Target, the bacterial phosphocarrier protein NPr: MTKCTLKIVNEKGLHARASAKLVEVVEAFDAQAEVAKDGMSASGDSIMGLLMLAASKGTFIDVETSGPDAEALAEALTALVADKFGEGA

Starting design, a 65-residue minibinder: MSRSRRIRKIRREFEEELKRIRETGDEELREKAIEAAEDLKEFFRDEDEDFYRFLEKFLEEARSI

Predicted starting complex, target first:
């Protein structure tokens, strides 16, 4: 089990495209992720759940990964968020 | 999970959310679901025609509640 807190730095935050990319990354690993913000949580494989968190630029999400690839997934999600979900802005 | 399975899972999530909106009358939930469907519709516009059509139907139904 691996825990980290990630700052949202892309302009649109955790909107539909960003959430879809997050789910895609989670599904590439033999691991699970839970993403939490402000007392709400969502599975990292649920695009609707992630969207309902409404994580905007400048806010933080808490990520907990588990399973055989938990550390690798946490590193991949950290990189994805830092790369602005590949959005350039 | 394959792209097809992921799309089917997202589709089921929208159907379940629509049911919850109808049962509760939660206006905030309805508006968030509409915004999510609009965002995904743009994202999938040229990727999956059947899923694009599903999102259009969802929007019609959610907006009419």
């Amino acid at each position: 089990m691996t825990k980290c807190t990630l700052k949202i730095v892309n302009e649109k935050g955790l909107h539909a495209r960003a959430s879809a990319k997050l789910v895609e990354v989670v599904e590439a690993f033999d691991a699970q992720a839970e993403v939490a913000k402000d007392g709400m949580s969502a599975s990292g494989d649920s695009i609707m759940g992630l969207l309902m968190l409404a994580a905007s630029k400048g806010t933080f999400i808490d990520v907990e990964t588990s399973g055989p690839d938990a550390e690798a997934l946490a590193e991949a999600l950290t990189a994805l968020v830092a790369d602005k979900f590949g959005e350039g802005a | 999970m394959s792209r097809s399975r992921r799309i089917r899972k997202i589709r089921r999530e929208f159907e379940e959310e629509l049911k919850r909106i109808r049962e509760t009358g939660d206006e905030e939930l309805r508006e968030k679901a509409i915004e999510a469907a609009e965002d995904l519709k743009e994202f999938f516009r040229d990727e999956d025609e059947d899923f694009y059509r599903f999102l259009e139907k969802f929007l019609e139904e959610a907006r009419s509640i």

The site on NPr is largely helical. Target residues Ile47, Met48, Leu51 and Met52 form a hydrophobic patch that continues to Ala16 and Ala20, with polar Arg17, Glu27, Asp45 and Ser46 around it. In helix 1 of the binder, Arg6 and Lys9 form salt bridges with target Glu27 and Asp45, respectively, Glu13 hydrogen-bonds to target Ser46, and Ile10, Phe14 and Glu17 cover target Ile47 and Met48. Binder helix 2 runs from target Met52 past Leu51 to Ala16 and Arg17.

All structures and effects described here come from computation, and none has been measured in the laboratory. Each step edits the best design so far, called the parent, and is compared with it.

Step 1 changes binder Phe43 to Tyr, in helix 2, where the ring lies against target Arg17 and Ala20. The variant scores about level with the parent and is not kept. Tyrosine touches target Ala16 and Arg17, and its hydroxyl appears to find no partner.

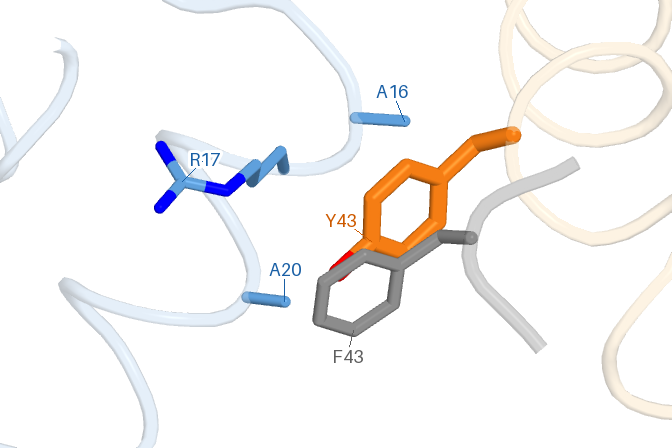
Binder Phe43 to Tyr, with the old side chain in gray, the new one in orange, and target Ala16, Arg17 and Ala20 in blue. These views use one predicted model apiece and draw its polar contacts as dashes; a bond that most other predictions lack is treated as absent in the text.

Step 2 changes binder Lys32 to Arg, also in helix 2. The lysine rests on target Met52. The edit is predicted to stabilize the complex and is carried forward. Arginine contacts target Met40 and Met52 and hydrogen-bonds to the Met52 backbone. Binder Glu17 and Ala33 now reach that methionine too, while binder Glu13 loses its packing against target Ser46. The longer side chain and its backbone bond probably outweigh the nearby positive charge of target Lys37.

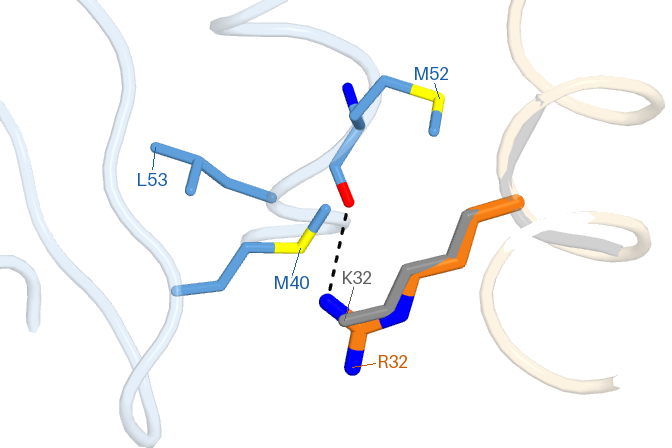
Binder Lys32 to Arg, beside target Met40, Met52 and Leu53.

In step 3 the edit is binder Glu13 to Leu. This helix 1 glutamate hydrogen-bonds to target Ser46 and lies along Met48. The variant scores far below the parent. It cannot be placed reliably on NPr, so its contacts are unknown, but leucine cannot bond to the serine, which suggests that this polar contact helps position the helix.

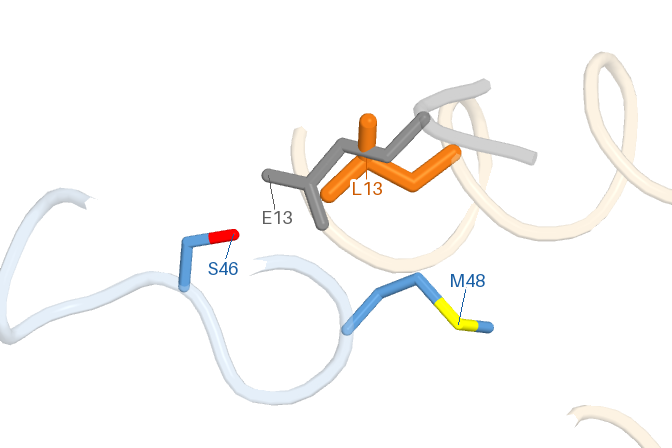
Binder Glu13 to Leu, with target Ser46 and Met48.

Step 4 repeats binder Phe43 to Tyr, now in the Arg32 parent, where the ring touches target Ala16, Arg17 and Ala20. Predicted binding is essentially unchanged, and the parent stays. Tyrosine covers the same residues, so the hydroxyl again seems to add nothing.

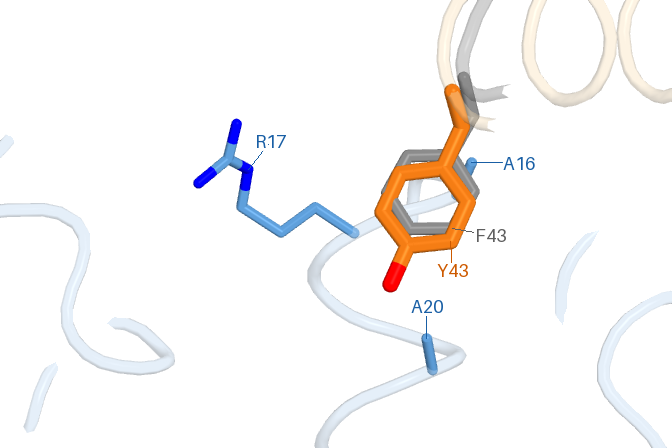
Binder Phe43 to Tyr, near target Ala16, Arg17 and Ala20.

Step 5 changes binder Phe43 to Leu, replacing the ring over target Ala16, Arg17 and Ala20 with a smaller aliphatic group. The two designs score about the same, and Phe43 is retained. Leucine reaches target Ala16 and Arg17 but not Ala20, implying that neither aromaticity nor that contact is essential.

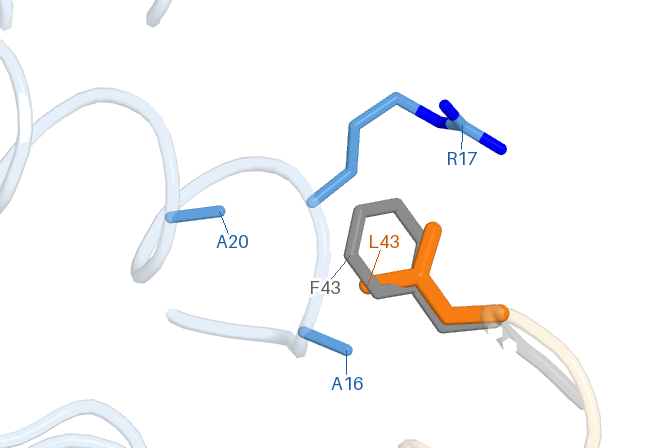
Binder Phe43 to Leu, with target Ala16, Arg17 and Ala20.

Step 6, binder Phe43 to Gln, offers a neutral polar side chain to the same target residues. This variant is predicted to bind more weakly. Glutamine touches target Ala16 and Arg17 and hydrogen-bonds to the Arg17 backbone, while binder Ala33 loses contact with target Met52. The new bond may not repay the cost of taking an amide out of water.

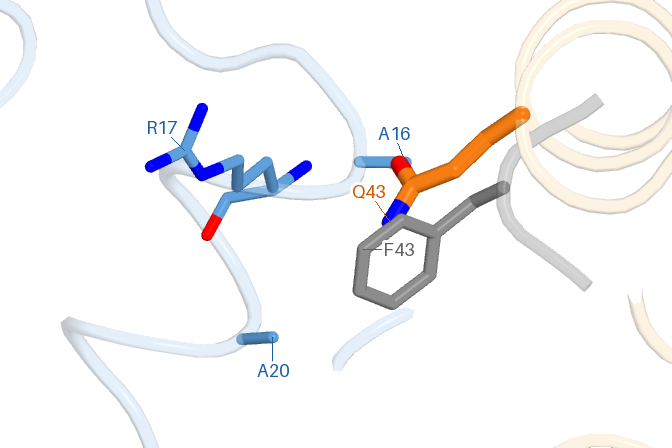
Binder Phe43 to Gln, with target Ala16, Arg17 and Ala20.

Step 7 changes binder Leu40 to Tyr, where helix 2 meets target Leu51. The edit is predicted to destabilize the complex greatly, and no dependable binding mode emerges. A large ring with a polar tip probably fits poorly in this hydrophobic part of the interface.

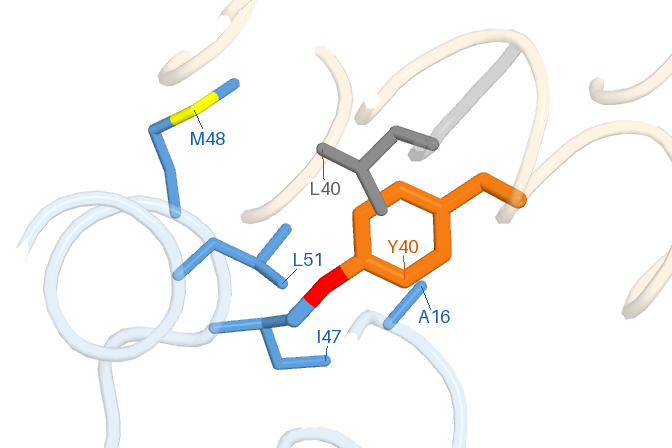
Binder Leu40 to Tyr, among target Ala16, Ile47, Met48 and Leu51.

Step 8 changes binder Arg32 to Tyr. The arginine sits near target Lys37, contacts Met40 and Met52, and bonds to the Met52 backbone. The variant scores far below the parent, and its position on the target is uncertain. A rigid ring presumably cannot follow the path by which arginine reaches the backbone.

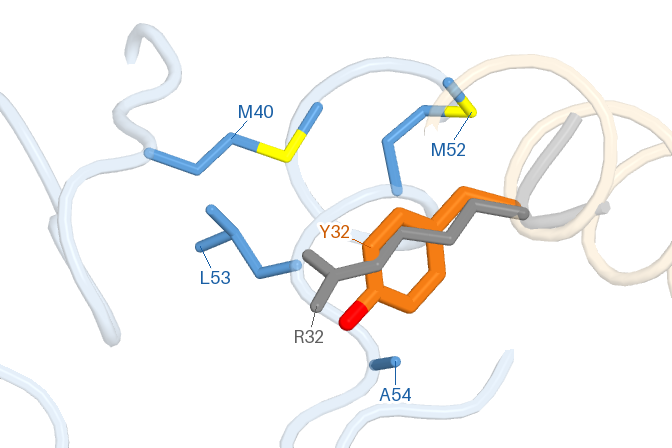
Binder Arg32 to Tyr, with target Met40, Met52, Leu53 and Ala54.

Step 9, binder Arg32 to Trp, puts a larger ring in place of the same contacts with target Met40 and Met52. It is predicted to diminish binding sharply. No well-defined complex results, which suggests that added hydrophobic surface is no substitute for a flexible hydrogen-bond donor, even beside methionines.

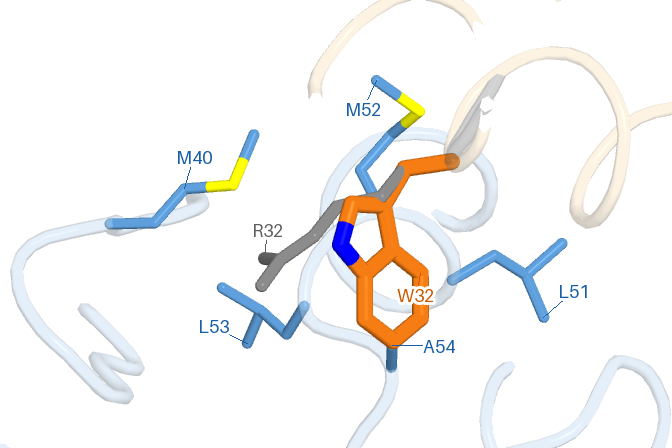
Binder Arg32 to Trp, with target Met40 and Leu51 through Ala54.

Step 10 changes binder Asp39 to Ser in helix 2. The aspartate touches target His15 and Ala16 and hydrogen-bonds to the Ala16 backbone. The variant is predicted to bind more tightly and becomes the parent. Serine keeps the backbone bond and gives up the packing. A small hydroxyl may satisfy the same partner without the cost of partly burying a charge.

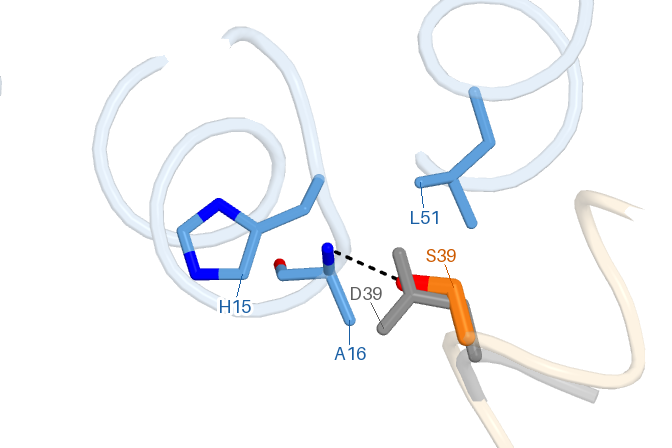
Binder Asp39 to Ser, near target His15, Ala16 and Leu51.

Step 11 applies binder Arg32 to Trp to the Ser39 parent, in which arginine still touches target Met40 and Met52 and bonds to the latter's backbone. The variant scores far below this parent and has no reliable placement. Ser39 evidently does not compensate for the substitution.

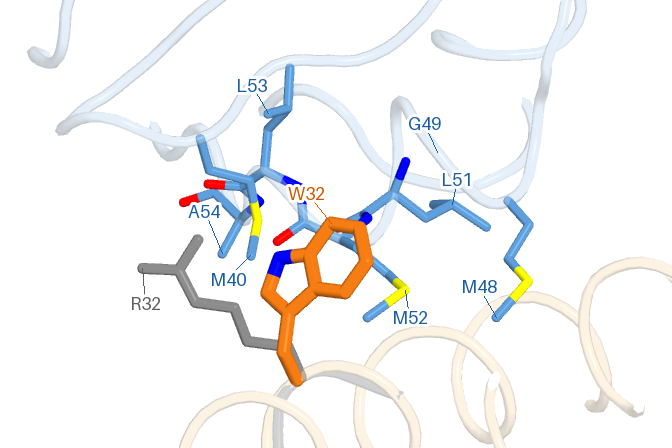
Binder Arg32 to Trp, with target residues including Met40, Met48, Met52 and Leu53.

Step 12 combines binder Ser39 to Leu with Leu40 to Phe. In the parent, the serine bonds to the backbone of target Ala16 and the leucine contacts target Leu51. The pair is predicted to destabilize the complex severely, leaving its geometry unresolved. Loss of the hydroxyl and crowding by larger side chains are both plausible causes, and the two edits cannot be separated.

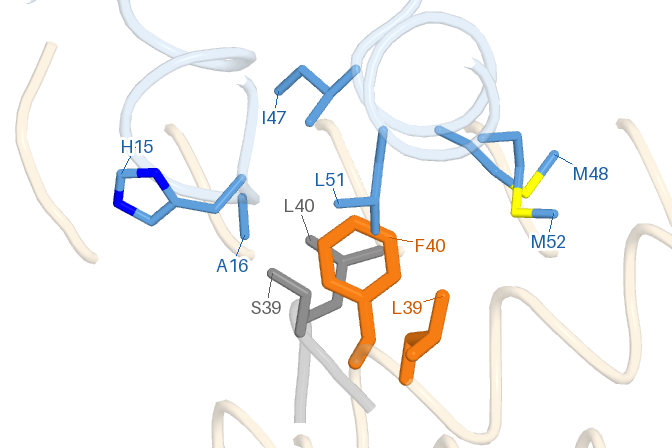
Binder Ser39 to Leu and Leu40 to Phe, with target His15, Ala16, Ile47, Met48, Leu51 and Met52.

Step 13 pairs binder Arg6 to Leu with Leu40 to Ile. The helix 1 arginine forms a salt bridge with target Glu27 and touches Ile47, and the leucine lies against target Leu51. The variant is predicted to bind far more weakly. Binder Leu6 keeps the Ile47 contact but loses the bridge, and Ile40 touches target Ala16 and Leu51. Elsewhere, binder Glu13 gains contacts with target Ser46 and the Met48 backbone, binder Leu29 reaches target Met52, and binder Phe43 leaves target Ala16. The lost bridge may be responsible, as may β-branched isoleucine, which suits a helix less well than leucine.

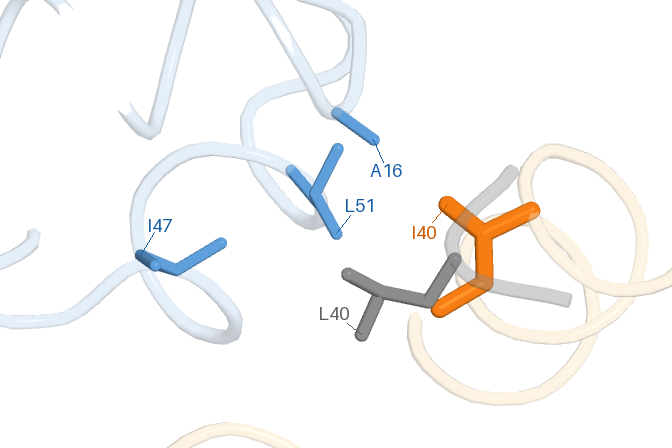
Binder Leu40 to Ile, with target Ala16, Ile47 and Leu51.

Step 14 makes the binder edit Arg32 to Tyr in the Ser39 parent, replacing the side chain that meets target Met40 and bonds to the Met52 backbone. It is predicted to diminish binding greatly, with no trustworthy arrangement of the two proteins. Both rings thus behave alike in both backgrounds, which points to a mismatch at the position itself.

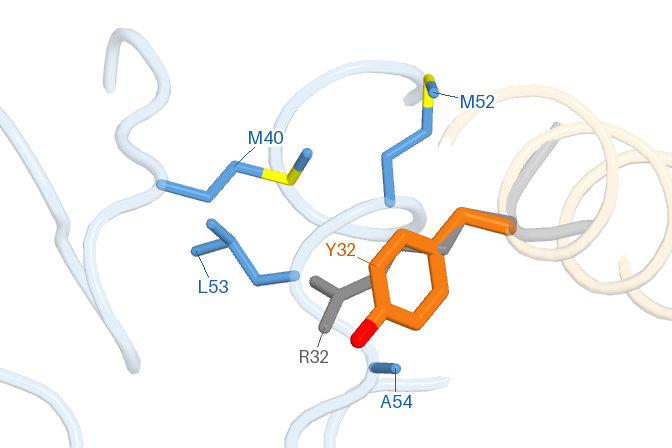
Binder Arg32 to Tyr, beside target Met40, Met52, Leu53 and Ala54.

Step 15 changes binder Met1 to Asn and Phe43 to Glu. The methionine, in the N-terminal loop, only grazes target Glu27, and the phenylalanine covers target Ala16, Arg17 and Ala20. The variant scores below the parent. Asn1 makes no lasting contact with NPr. Glu43 forms salt bridges with target Lys12 and Arg17 and touches His15, Ala16 and Arg17, while binder Leu40 gains target Ala16. These apparently favorable contacts do not explain the decline, which cannot be assigned to either edit.

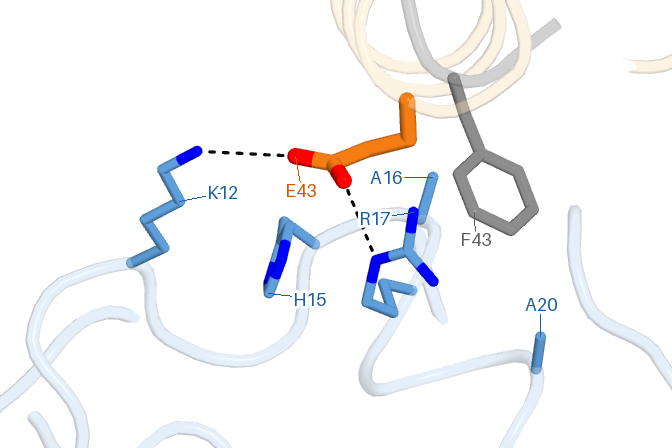
Binder Phe43 to Glu, with target Lys12, His15, Ala16, Arg17 and Ala20.

Step 16 changes binder Phe14 to Met and Phe43 to Glu. The first ring, in helix 1, rests on target Met48, and the second on target Ala16, Arg17 and Ala20. The pair is predicted to boost binding greatly, and both edits are carried forward. Met14 keeps the contact with target Met48, and Glu43 touches target Ala16 and Arg17 and forms a salt bridge with the arginine. Binder Leu29 and Ala36 gain target Met52 and Met48, respectively, and binder Arg32 shifts from target Met40 to Ala54. Flexible methionine may let the helices settle around target Met48 while glutamate supplies a complementary charge. The contrast with step 15 shows that the accompanying edit matters, but neither Met14 nor Glu43 is tested alone.

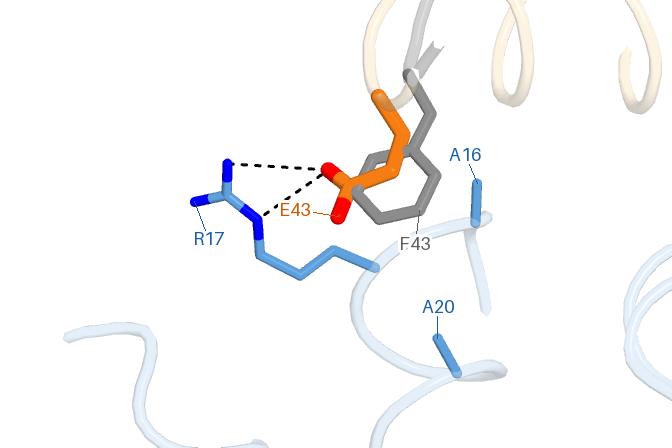
Binder Phe43 to Glu, with target Ala16, Arg17 and Ala20.

Step 17 changes binder Glu16 to Ala in helix 1 and Glu49 to Arg in helix 3. Neither glutamate has a persistent target contact. The variant scores on a par with the parent and is not kept. The new residues also stay clear of NPr, and a salt bridge that appears between binder Glu42 and target Lys12 brings no evident benefit.

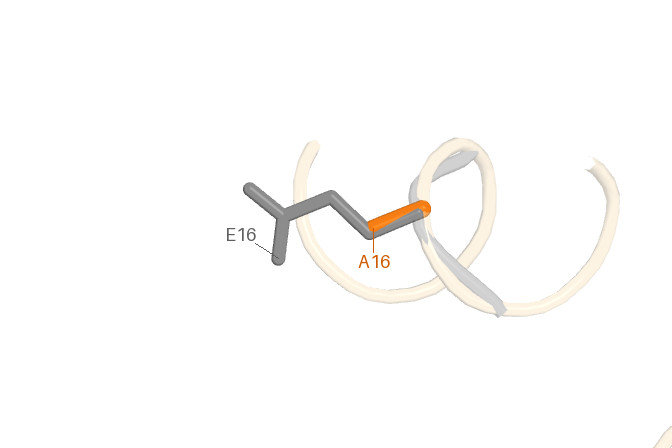
Binder Glu16 to Ala, with no target residue close enough to draw.

Step 18 changes binder Arg8 to Glu in helix 1 and binder Phe51 to Leu in helix 3, neither of which is in steady contact with NPr. The edits are predicted to destabilize the complex. The replacements do not engage the target either, but binder Ile10 loses its contact with target Ile47. The effect is probably indirect, perhaps through altered packing or charge balance within the binder.

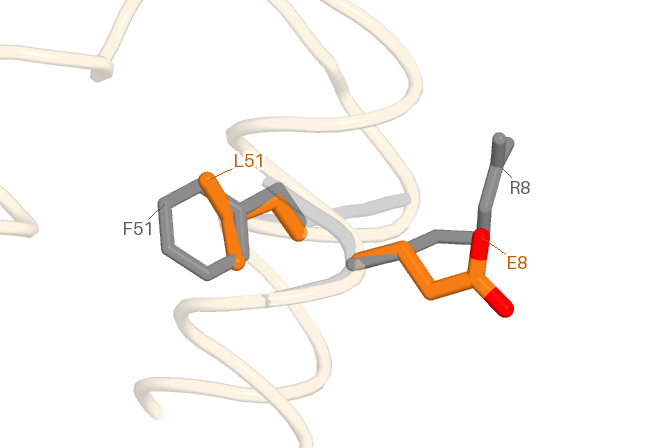
Binder Arg8 to Glu and Phe51 to Leu, with no target residue near enough to show.

Step 19 changes binder Met14 to Gln and Arg32 to Lys. The methionine lies on target Met48. The arginine, near target Lys37, touches Met52 and Ala54 and bonds to the backbones of Met52 and Leu53. The variant scores far below the parent. Gln14 still meets target Met48, and Lys32 touches target Met40 and Met52 but makes no backbone bond. Losing those bonds probably contributes, in line with step 2, and a polar amide against the hydrophobic patch may add to the cost.

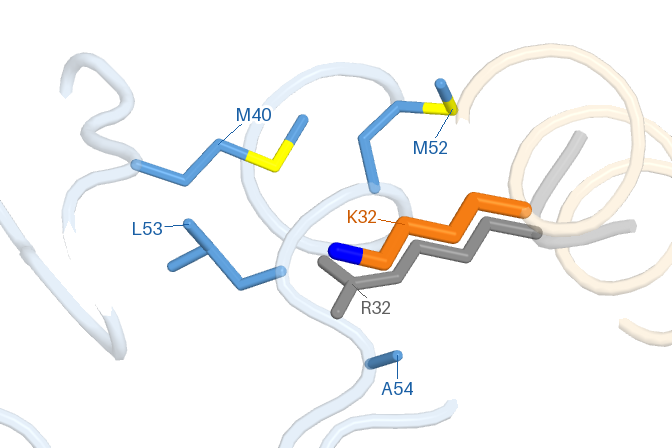
Binder Arg32 to Lys, with target Met40, Met52, Leu53 and Ala54.

The best design overall is that of step 16: MSRSRRIRKIRREMEEELKRIRETGDEELRERAIEAAESLKEEFRDEDEDFYRFLEKFLEEARSI

It carries Phe14 to Met, Lys32 to Arg, Asp39 to Ser and Phe43 to Glu. It scores far above the starting design, and its interface is modelled with confidence.

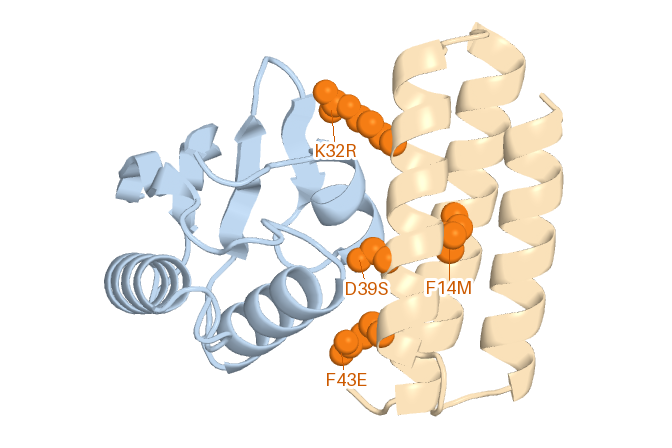
The final complex, with NPr in pale blue, the binder in pale orange, and side chains that differ from the start as orange spheres.

Against NPr, the predictions favor two helices that cover the hydrophobic patch with side chains of modest size. Binder Ile10 lies on target Ile47, binder Met14 and Ala36 on target Met48, binder Leu29 and Ala33 on target Met52, and binder Leu40 on target Ala16 and Leu51. Around this core, the best-supported polar choices in the binder are Arg32, which reaches the backbone of target Met52 and Leu53, Glu13, which bonds to target Ser46, and small, neutral Ser39 at the backbone of target Ala16. Binder Arg6, Lys9 and Glu43 complement the charges of target Glu27, Asp45 and Arg17, although their separate contributions are untested. Binder position 43 accepts Phe, Tyr or Leu about equally, and Glu is favored there in combination with Met14.

The predictions disfavor aromatic rings at binder position 32, leucine at 13, glutamine at 43 and tyrosine at 40. The other replacements of Leu40 also score far lower, though only in paired edits, so leucine remains the safest choice there. Binder positions away from the target also call for care, since editing them can weaken predicted binding.